# Questions on a minibinder for the glycine cleavage system H protein

The target is the bacterial glycine cleavage system H protein: MTILNDRLYAKSHEWIKFEDDGTAAIGISDFAQHAMGGIVFVELPEIGDLLEIGKGFAEVESVKSVADIYAPVGGMVREINEELLDSPELINKDPYGMWLVKLEAITEKGELLEAAVYEQVIETEEH
The starting design, an 81-residue minibinder and the first reference: SRTKREIEESIEEFEEIKEWVKETKDYWEGLKKLRHLHHKVKKLLRLDPDSKKAQRLLKDLKQERRIVLGLLQEEEERESQ

Structure prediction before any mutation:
Amino acid sequence: MTILNDRLYAKSHEWIKFEDDGTAAIGISDFAQHAMGGIVFVELPEIGDLLEIGKGFAEVESVKSVADIYAPVGGMVREINEELLDSPELINKDPYGMWLVKLEAITEKGELLEAAVYEQVIETEEH
Amino acid sequence: SRTKREIEESIEEFEEIKEWVKETKDYWEGLKKLRHLHHKVKKLLRLDPDSKKAQRLLKDLKQERRIVLGLLQEEEERESQ
């Protein structure tokens, strides 16, 4: 399981990477994609949608399960990763490169974990 | 209109995909076909947002995708025994 140090994590296994221009990208961690198995479908929000902390904004489907993806911050969807509409399995291959959405006008932040703390979270769940 | 014609063609394609899945039992490929059609219809709905046919088709596509996922999961469980 890979955990990158250049971004922050939610306990529900979303990652968020803030950019210098005040925008941010959101995806799911390597742990999350591994737990899901082969991803076959992703439902993404619309550009302009407002995300609220702790509410589902996207859905990921695999052979094994269906999971809601929760917003780690409040903000407006600026961009969606349309490549995932045709090739959802790319999340399995590159979970940290295959962002789901990019946000602007970020307002409020939820509980965001640094990589070391997130590592402790996933170690606990493995039990 | 062109958009309305494409919506009608997508309804026909959905029925063909369902029949194809029944005949072949290739659930993995069936899911790919349903995914591609879903996103096509979603684009058509942006062009004709009031289309009741496109709205219903998206709902039906989601239901069928869930059915086919269940069938795929059952098949994989049998093959692992």

Structures and outcomes alike are computed, not measured: each effect on binding is inferred from how favorably a structure prediction model rated the interface, and whether any of these designs really binds is unknown.

1. Explain how R66Q together with L69D changes binding to the target, given that both residues sit on the binder's third helix, where R66 forms a salt bridge with the target's E61 and packs against its V66, while L69 packs against the target's V40 and V63. It is predicted to erode binding badly, so the reference stays. The model no longer settles on a placement it trusts, so the new contacts can't be read. A likely reason is charge: the pair removes a positive group and adds a negative one near an acidic part of the target. The two changes can't be judged separately.

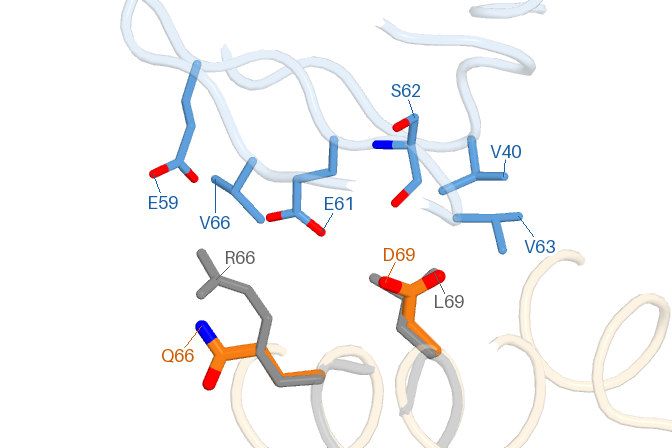
R66Q and L69D laid onto the earlier design's pose, with the old side chains gray, the new ones orange and target residues V40, E59, E61, S62, V63 and V66 blue. Only one of the repeated predictions is pictured each time, with dashes for its possible hydrogen bonds; a bond that most other predictions lack is treated as absent in the text.

2. For a report, what is the expected effect of R35M on binding? R35, on the binder's second helix, hydrogen-bonds to the target's backbone at V40 and D86 and packs against F41 and P88. The change is expected to diminish binding, and the reference is kept. No reliable placement emerges for M35. Methionine can still offer greasy contact, but its side chain can't supply the arginine's hydrogen bonds or charge, which probably explains the loss.

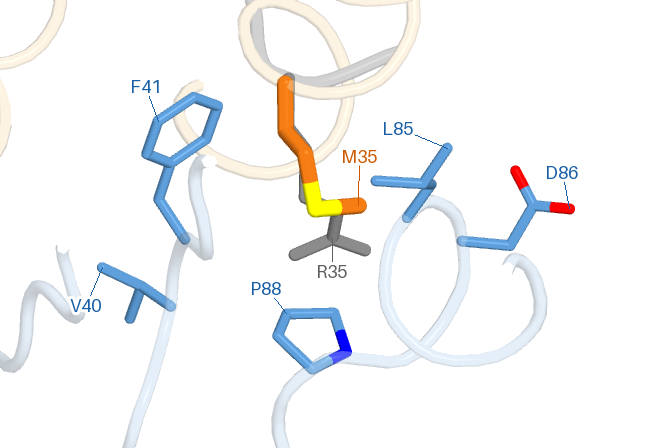
R35M in close-up, with target residues V40, F41, L85, D86 and P88.

3. Should one expect H36F to boost binding? H36 is on the second helix, and in the reference it only grazes the target's D86. No, the prediction is for practically no change, and the reference carries on unaltered. F36 makes no lasting contact with the target either. With so little touching before or after, this position probably lies at the margin of the interface, where side-chain chemistry counts for little.

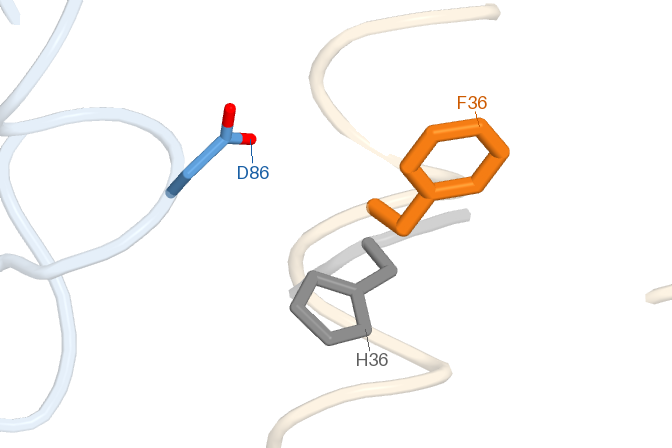
H36F in close-up, with target residue D86.

4. Would the variant with H38V and H39V be an upgrade or a downgrade from the reference? These neighbors on the second helix both pack against the target's F41. H38 also hydrogen-bonds to the side chain of E43, while H39 packs against L85 and hydrogen-bonds to its backbone. A downgrade, and a large one by prediction, so the reference remains. The model has no trustworthy placement for the variant. Valine's side chain can't form hydrogen bonds, so losing both polar partners is a plausible cause, though the pair doesn't show which histidine matters more.

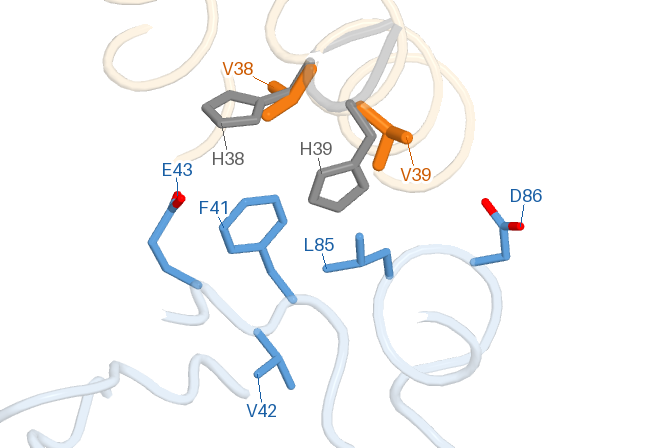
H38V and H39V laid onto the earlier design's pose, with target residues F41, V42, E43, L85 and D86.

5. Had the binder carried W28M and L72I, would it have held the target more firmly? W28, on the second helix, packs against the target's V40 and V63, and L72, on the third, packs against V63 as well. No, less firmly, according to the prediction, and the reference stands. Neither new residue keeps a steady contact, although H36 picks up a hydrogen bond to the target's D86. The loss of broad aromatic surface at position 28 may be to blame, but L72I came with it, so the cause is not isolated.

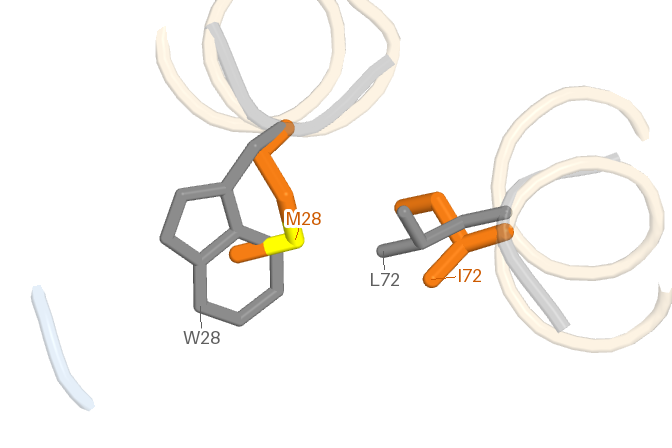
W28M and L72I, with the old binder laid onto the new pose and no target residue close enough to be drawn.

6. Which better describes the R65I variant: a stronger binder than the reference, or a weaker one? R65, on the third helix, packs against the target's F41 and forms a salt bridge with E61. A much weaker one, the model predicts, and the reference is retained. The placement of I65 is too uncertain to interpret. Isoleucine could in principle sit against F41, but it has no charge to pair with E61, which is the likely weakness.

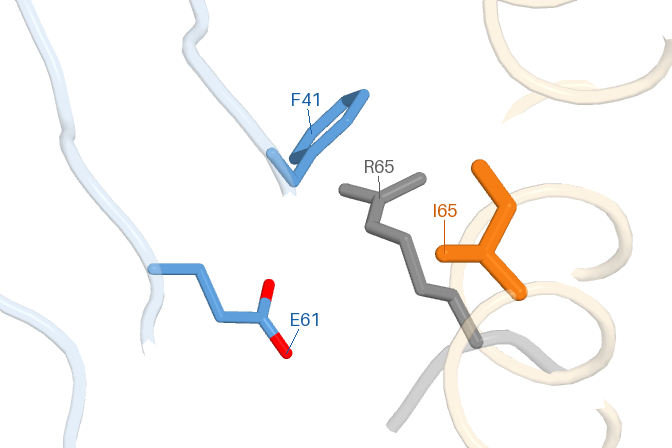
R65I in close-up, with target residues F41 and E61.

7. Explain how R65M changes binding, starting from the same contacts: packing on the target's F41 and a salt bridge with its E61. It is predicted to erode binding severely, and the reference doesn't move. Again no dependable placement comes out. Methionine is longer and more flexible than isoleucine, yet it fares badly too. Taken together, the two variants suggest that what position 65 lacks without arginine is positive charge, not greasy bulk.

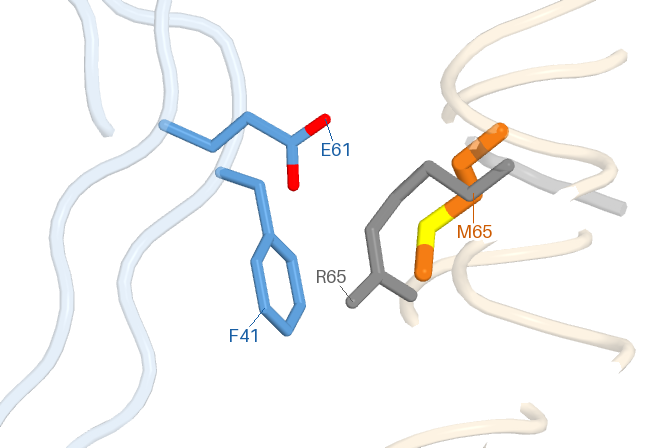
R65M in close-up, with target residues F41 and E61.

8. What is the expected effect of H39N on binding? H39 packs against the target's F41 and L85 and hydrogen-bonds to the backbone of L85. The change is expected to enhance binding, and the variant with N39 becomes the new reference. N39 keeps the hydrogen bond to the backbone of L85 and still packs against that residue, while the contact with F41 goes. A small polar side chain seems to be enough here, perhaps because it retains the hydrogen bond without the bulk of the histidine ring.

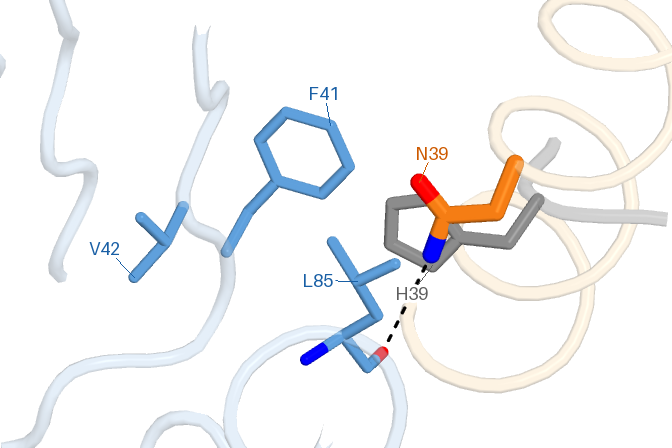
H39N in close-up, with target residues F41, V42 and L85.

9. Should one expect L69H to boost binding? In the new reference, L69 still packs against the target's V40 and V63. No, a steep decline is predicted, and the reference is unchanged. H69 finds new partners, hydrogen-bonding to the target's E61 and packing on E61, S65 and V66, but the whole binder shifts. R35 gains a salt bridge with E61 and loses its hydrogen bonds to the backbone of V40 and L85, and W28 loses V40. The bulkier, polar ring probably doesn't fit the original arrangement.

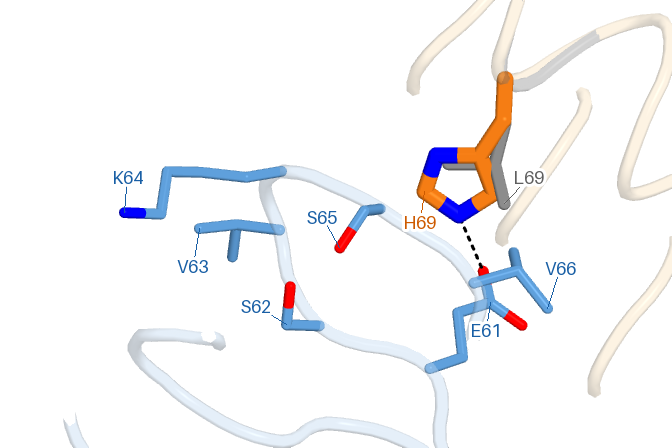
L69H, with the old binder laid onto the new pose and target residues E61, S62, V63, K64, S65 and V66.

10. Is the K42M variant a downgrade from the reference or an upgrade? K42, on the second helix, packs against the target's E43, pairs with it in a salt bridge and hydrogen-bonds to the backbone of L44. A downgrade, predicted to be large, so the reference holds. M42 merely brushes E43, and the nearby H38 loses its own hydrogen bond to that glutamate. L69 gains a contact with S62, which evidently doesn't make up for it. An uncharged side chain facing an acidic residue is the probable fault.

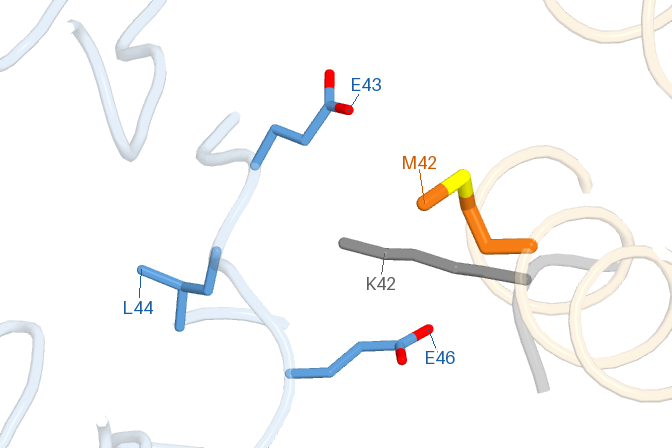
K42M in close-up, with target residues E43, L44 and E46.

11. Had the binder carried R66K, would it have held on more firmly? In this reference, R66 forms salt bridges with both E59 and E61 of the target and packs against V66. No, less firmly, by the model's estimate, and the reference is kept. K66 has no lasting contact with the target even though it is still positively charged. Charge alone therefore seems insufficient here; arginine's larger head group may be better able to serve several partners at once.

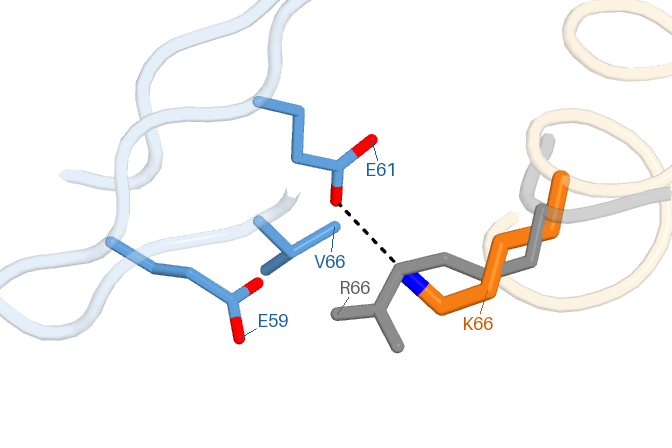
R66K in close-up, with target residues E59, E61 and V66.

12. Which better describes the variant with R35W and L69W: a stronger binder than the reference, or a weaker one? R35 hydrogen-bonds to the target's backbone at V40, L85 and D86 and packs against F41 and P88; L69 packs against V40 and V63. A far weaker one, as predicted, and the reference survives. The model can't place the variant with confidence. Two large, rigid rings may crowd a surface that had accepted a flexible arginine and a mid-sized leucine, but the damage can't be divided between them.

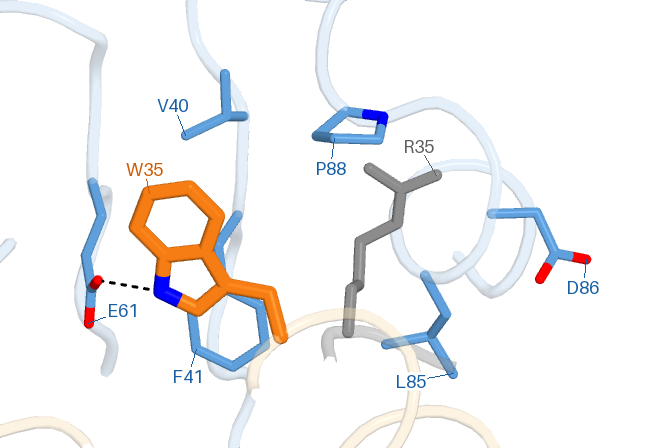
R35W in close-up, with target residues V40, F41, E61, L85, D86 and P88.

13. Explain how K62E changes binding, when K62, on the third helix, forms a salt bridge with the target's E59. It is predicted to erode binding heavily, and the reference stays in place. E62 now puts a negative charge close to the negative E59. An attraction has become a repulsion, which is the simplest explanation for the result.

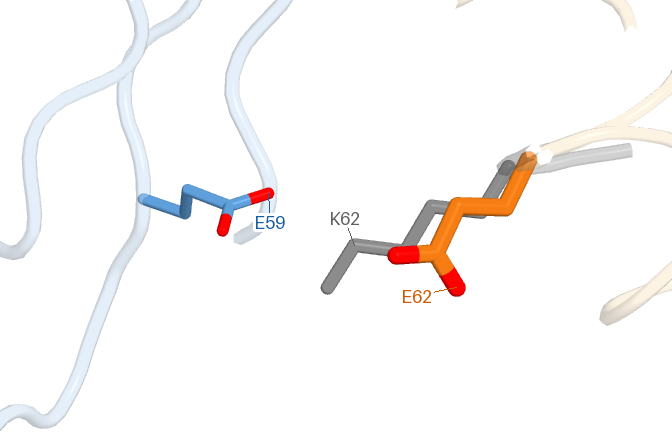
K62E in close-up, with target residue E59.

14. What is the expected effect of R46K with L72A on binding? Both residues have only marginal contact in the reference: R46, on the second helix, with the target's E46, and L72, on the third, with V63. The pair is expected to diminish binding, so neither change is kept. K46 actually gains packing and a salt bridge with E46, but A72 has no steady contact, and R35 loses its hydrogen bond to the backbone of L85. The small alanine may leave too little greasy surface near V63, though the two changes weren't separated.

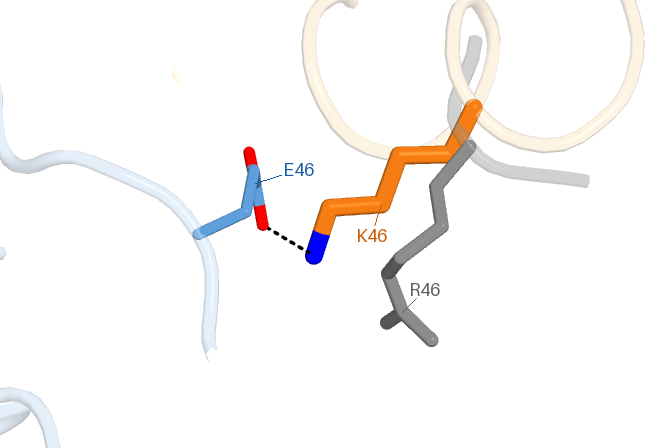
R46K in close-up, with target residue E46.

15. Should one expect R56Q with L72I to boost binding? R56, on the third helix, has no steady contact with the target, and L72 touches V63 only lightly. Yes, a boost is predicted, and both changes pass into the new reference. Q56 still doesn't engage the target, whereas I72 packs against V63. R35 gives up its hydrogen bond to the backbone of V40. The firmer greasy contact at position 72 may help, but the contribution of R56Q remains unknown.

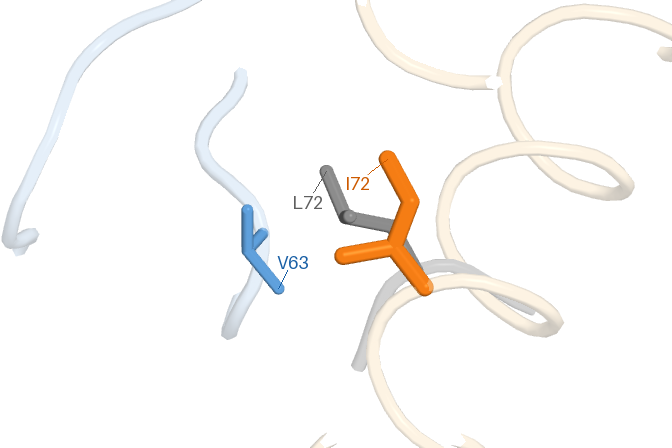
L72I in close-up, with target residue V63.

16. Would the R35S variant count as a downgrade from this reference, or as an upgrade? R35 packs against the target's F41 and P88 and hydrogen-bonds to the backbone of L85 and D86. A downgrade, the prediction says, and the reference is not replaced. S35 keeps only the contact with F41, while R66 gains a salt bridge with E59. Serine is polar but short, so it probably can't reach the partners that arginine held.

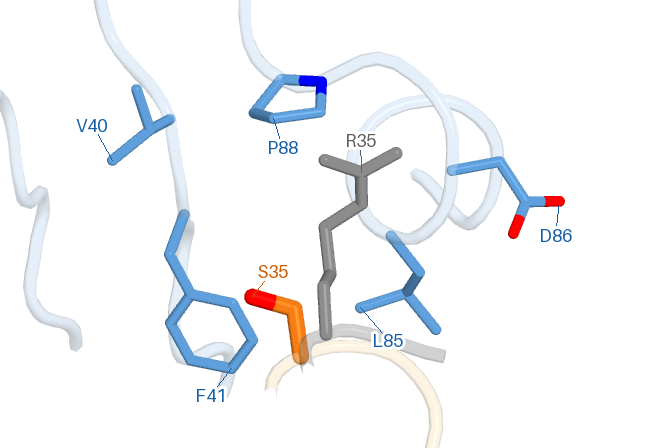
R35S in close-up, with target residues V40, F41, L85, D86 and P88.

17. Had the binder carried W28L and K62R, would it have held the target more firmly? W28 packs against the target's V40 and V63, and K62 forms a salt bridge with E59. No, much less firmly, in the model's view, and the reference remains. The binder shifts: L28 scarcely reaches V63, and R35 loses P88 and its backbone hydrogen bonds at L85 and D86. Yet R62 pairs with both E43 and E59, and R35, R65 and R66 gain salt bridges with target glutamates. More charge pairing evidently doesn't guarantee a better interface. Lost aromatic surface at position 28 may contribute, but the pair leaves this open.

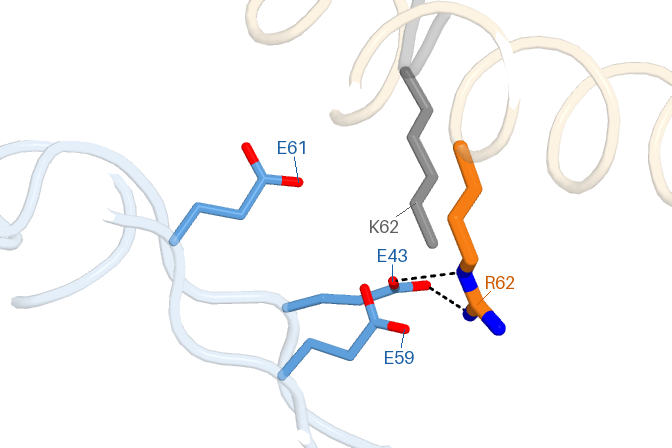
K62R in close-up, with target residues E43, E59 and E61.

18. Which better describes the L69S variant: a stronger binder than the reference, or a weaker one? L69 packs against the target's V40 and V63. A much stronger one, the model predicts, and S69 enters the new reference. S69 keeps V63 but gives up V40. Around it, R66 gains a hydrogen bond to the backbone of V63, and Q73 packs against K64. A small, uncharged side chain may leave its neighbors more room, which would also fit the poor showing of larger or charged residues here.

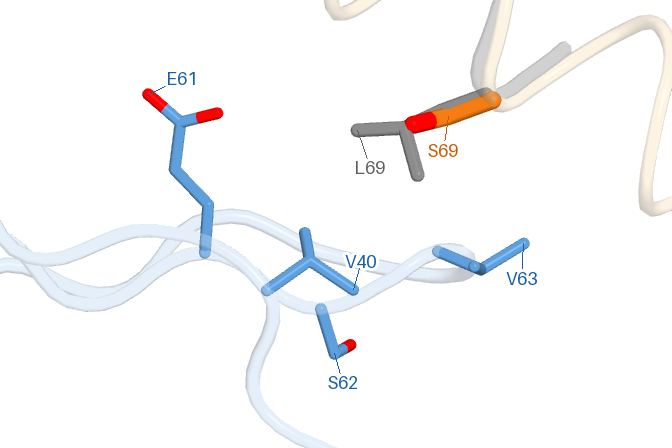
L69S in close-up, with target residues V40, E61, S62 and V63.

19. Explain how L31N with R46N changes binding, given that both residues are on the second helix, where L31 packs against the target's V40 and R46 packs against E46 and forms a salt bridge with it. It is predicted to erode binding, and the reference stays. N31 barely meets V40, and N46 exchanges the salt bridge for a hydrogen bond to E46. R35 gains a hydrogen bond to the backbone of V40, but Q73 loses V63. Less greasy contact and less charge both fit the decline, with no way to apportion it.

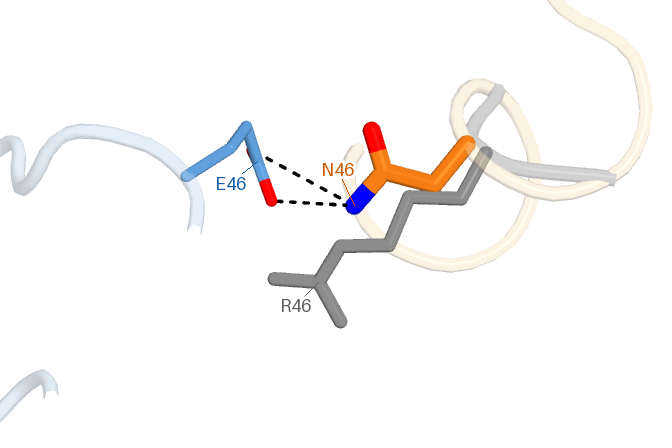
R46N in close-up, with target residue E46.

The last reference is the best design overall, and its predicted interface is confident. It differs from the start by H39N, R56Q, L69S and L72I: SRTKREIEESIEEFEEIKEWVKETKDYWEGLKKLRHLHNKVKKLLRLDPDSKKAQQLLKDLKQERRIVSGLIQEEEERESQ

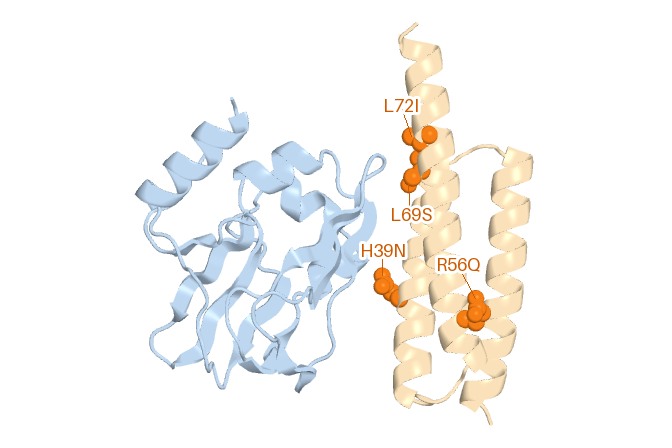
The whole final complex, with the target pale blue, the binder pale orange and the side chains that differ from the start shown as orange spheres.

What, then, does this target want from a binder? The predictions favor positive charge facing its acidic patch. R65 and R66 should stay arginine: uncharged residues fail at 65, and even lysine falls short at 66. K42 and K62 are best kept positive, opposite the target's E43 and E59. R35 needs both reach and hydrogen-bonding ability, to serve the backbone at L85 and D86 while lying against F41 and P88; methionine and serine each fall short.

Beside the charges runs a greasy strip, the target's V40 and V63. W28 and L31 appear to suit it, and isoleucine is acceptable at 72, although the evidence at all three comes from paired changes. Position 69 is the exception to greasy packing: small, neutral serine is favored there over leucine, while histidine does badly alone, and aspartate and tryptophan do badly in pairs. At 39, asparagine is favored for its hydrogen bond to the backbone of L85. H38 and R46 have good contacts, but neither was tested alone.

What to avoid is negative charge facing the target's glutamates, greasy replacements for the key arginines and lysine, and large side chains at 69. Nor should salt bridges simply be counted, since a variant that gained several was still predicted to bind much less well.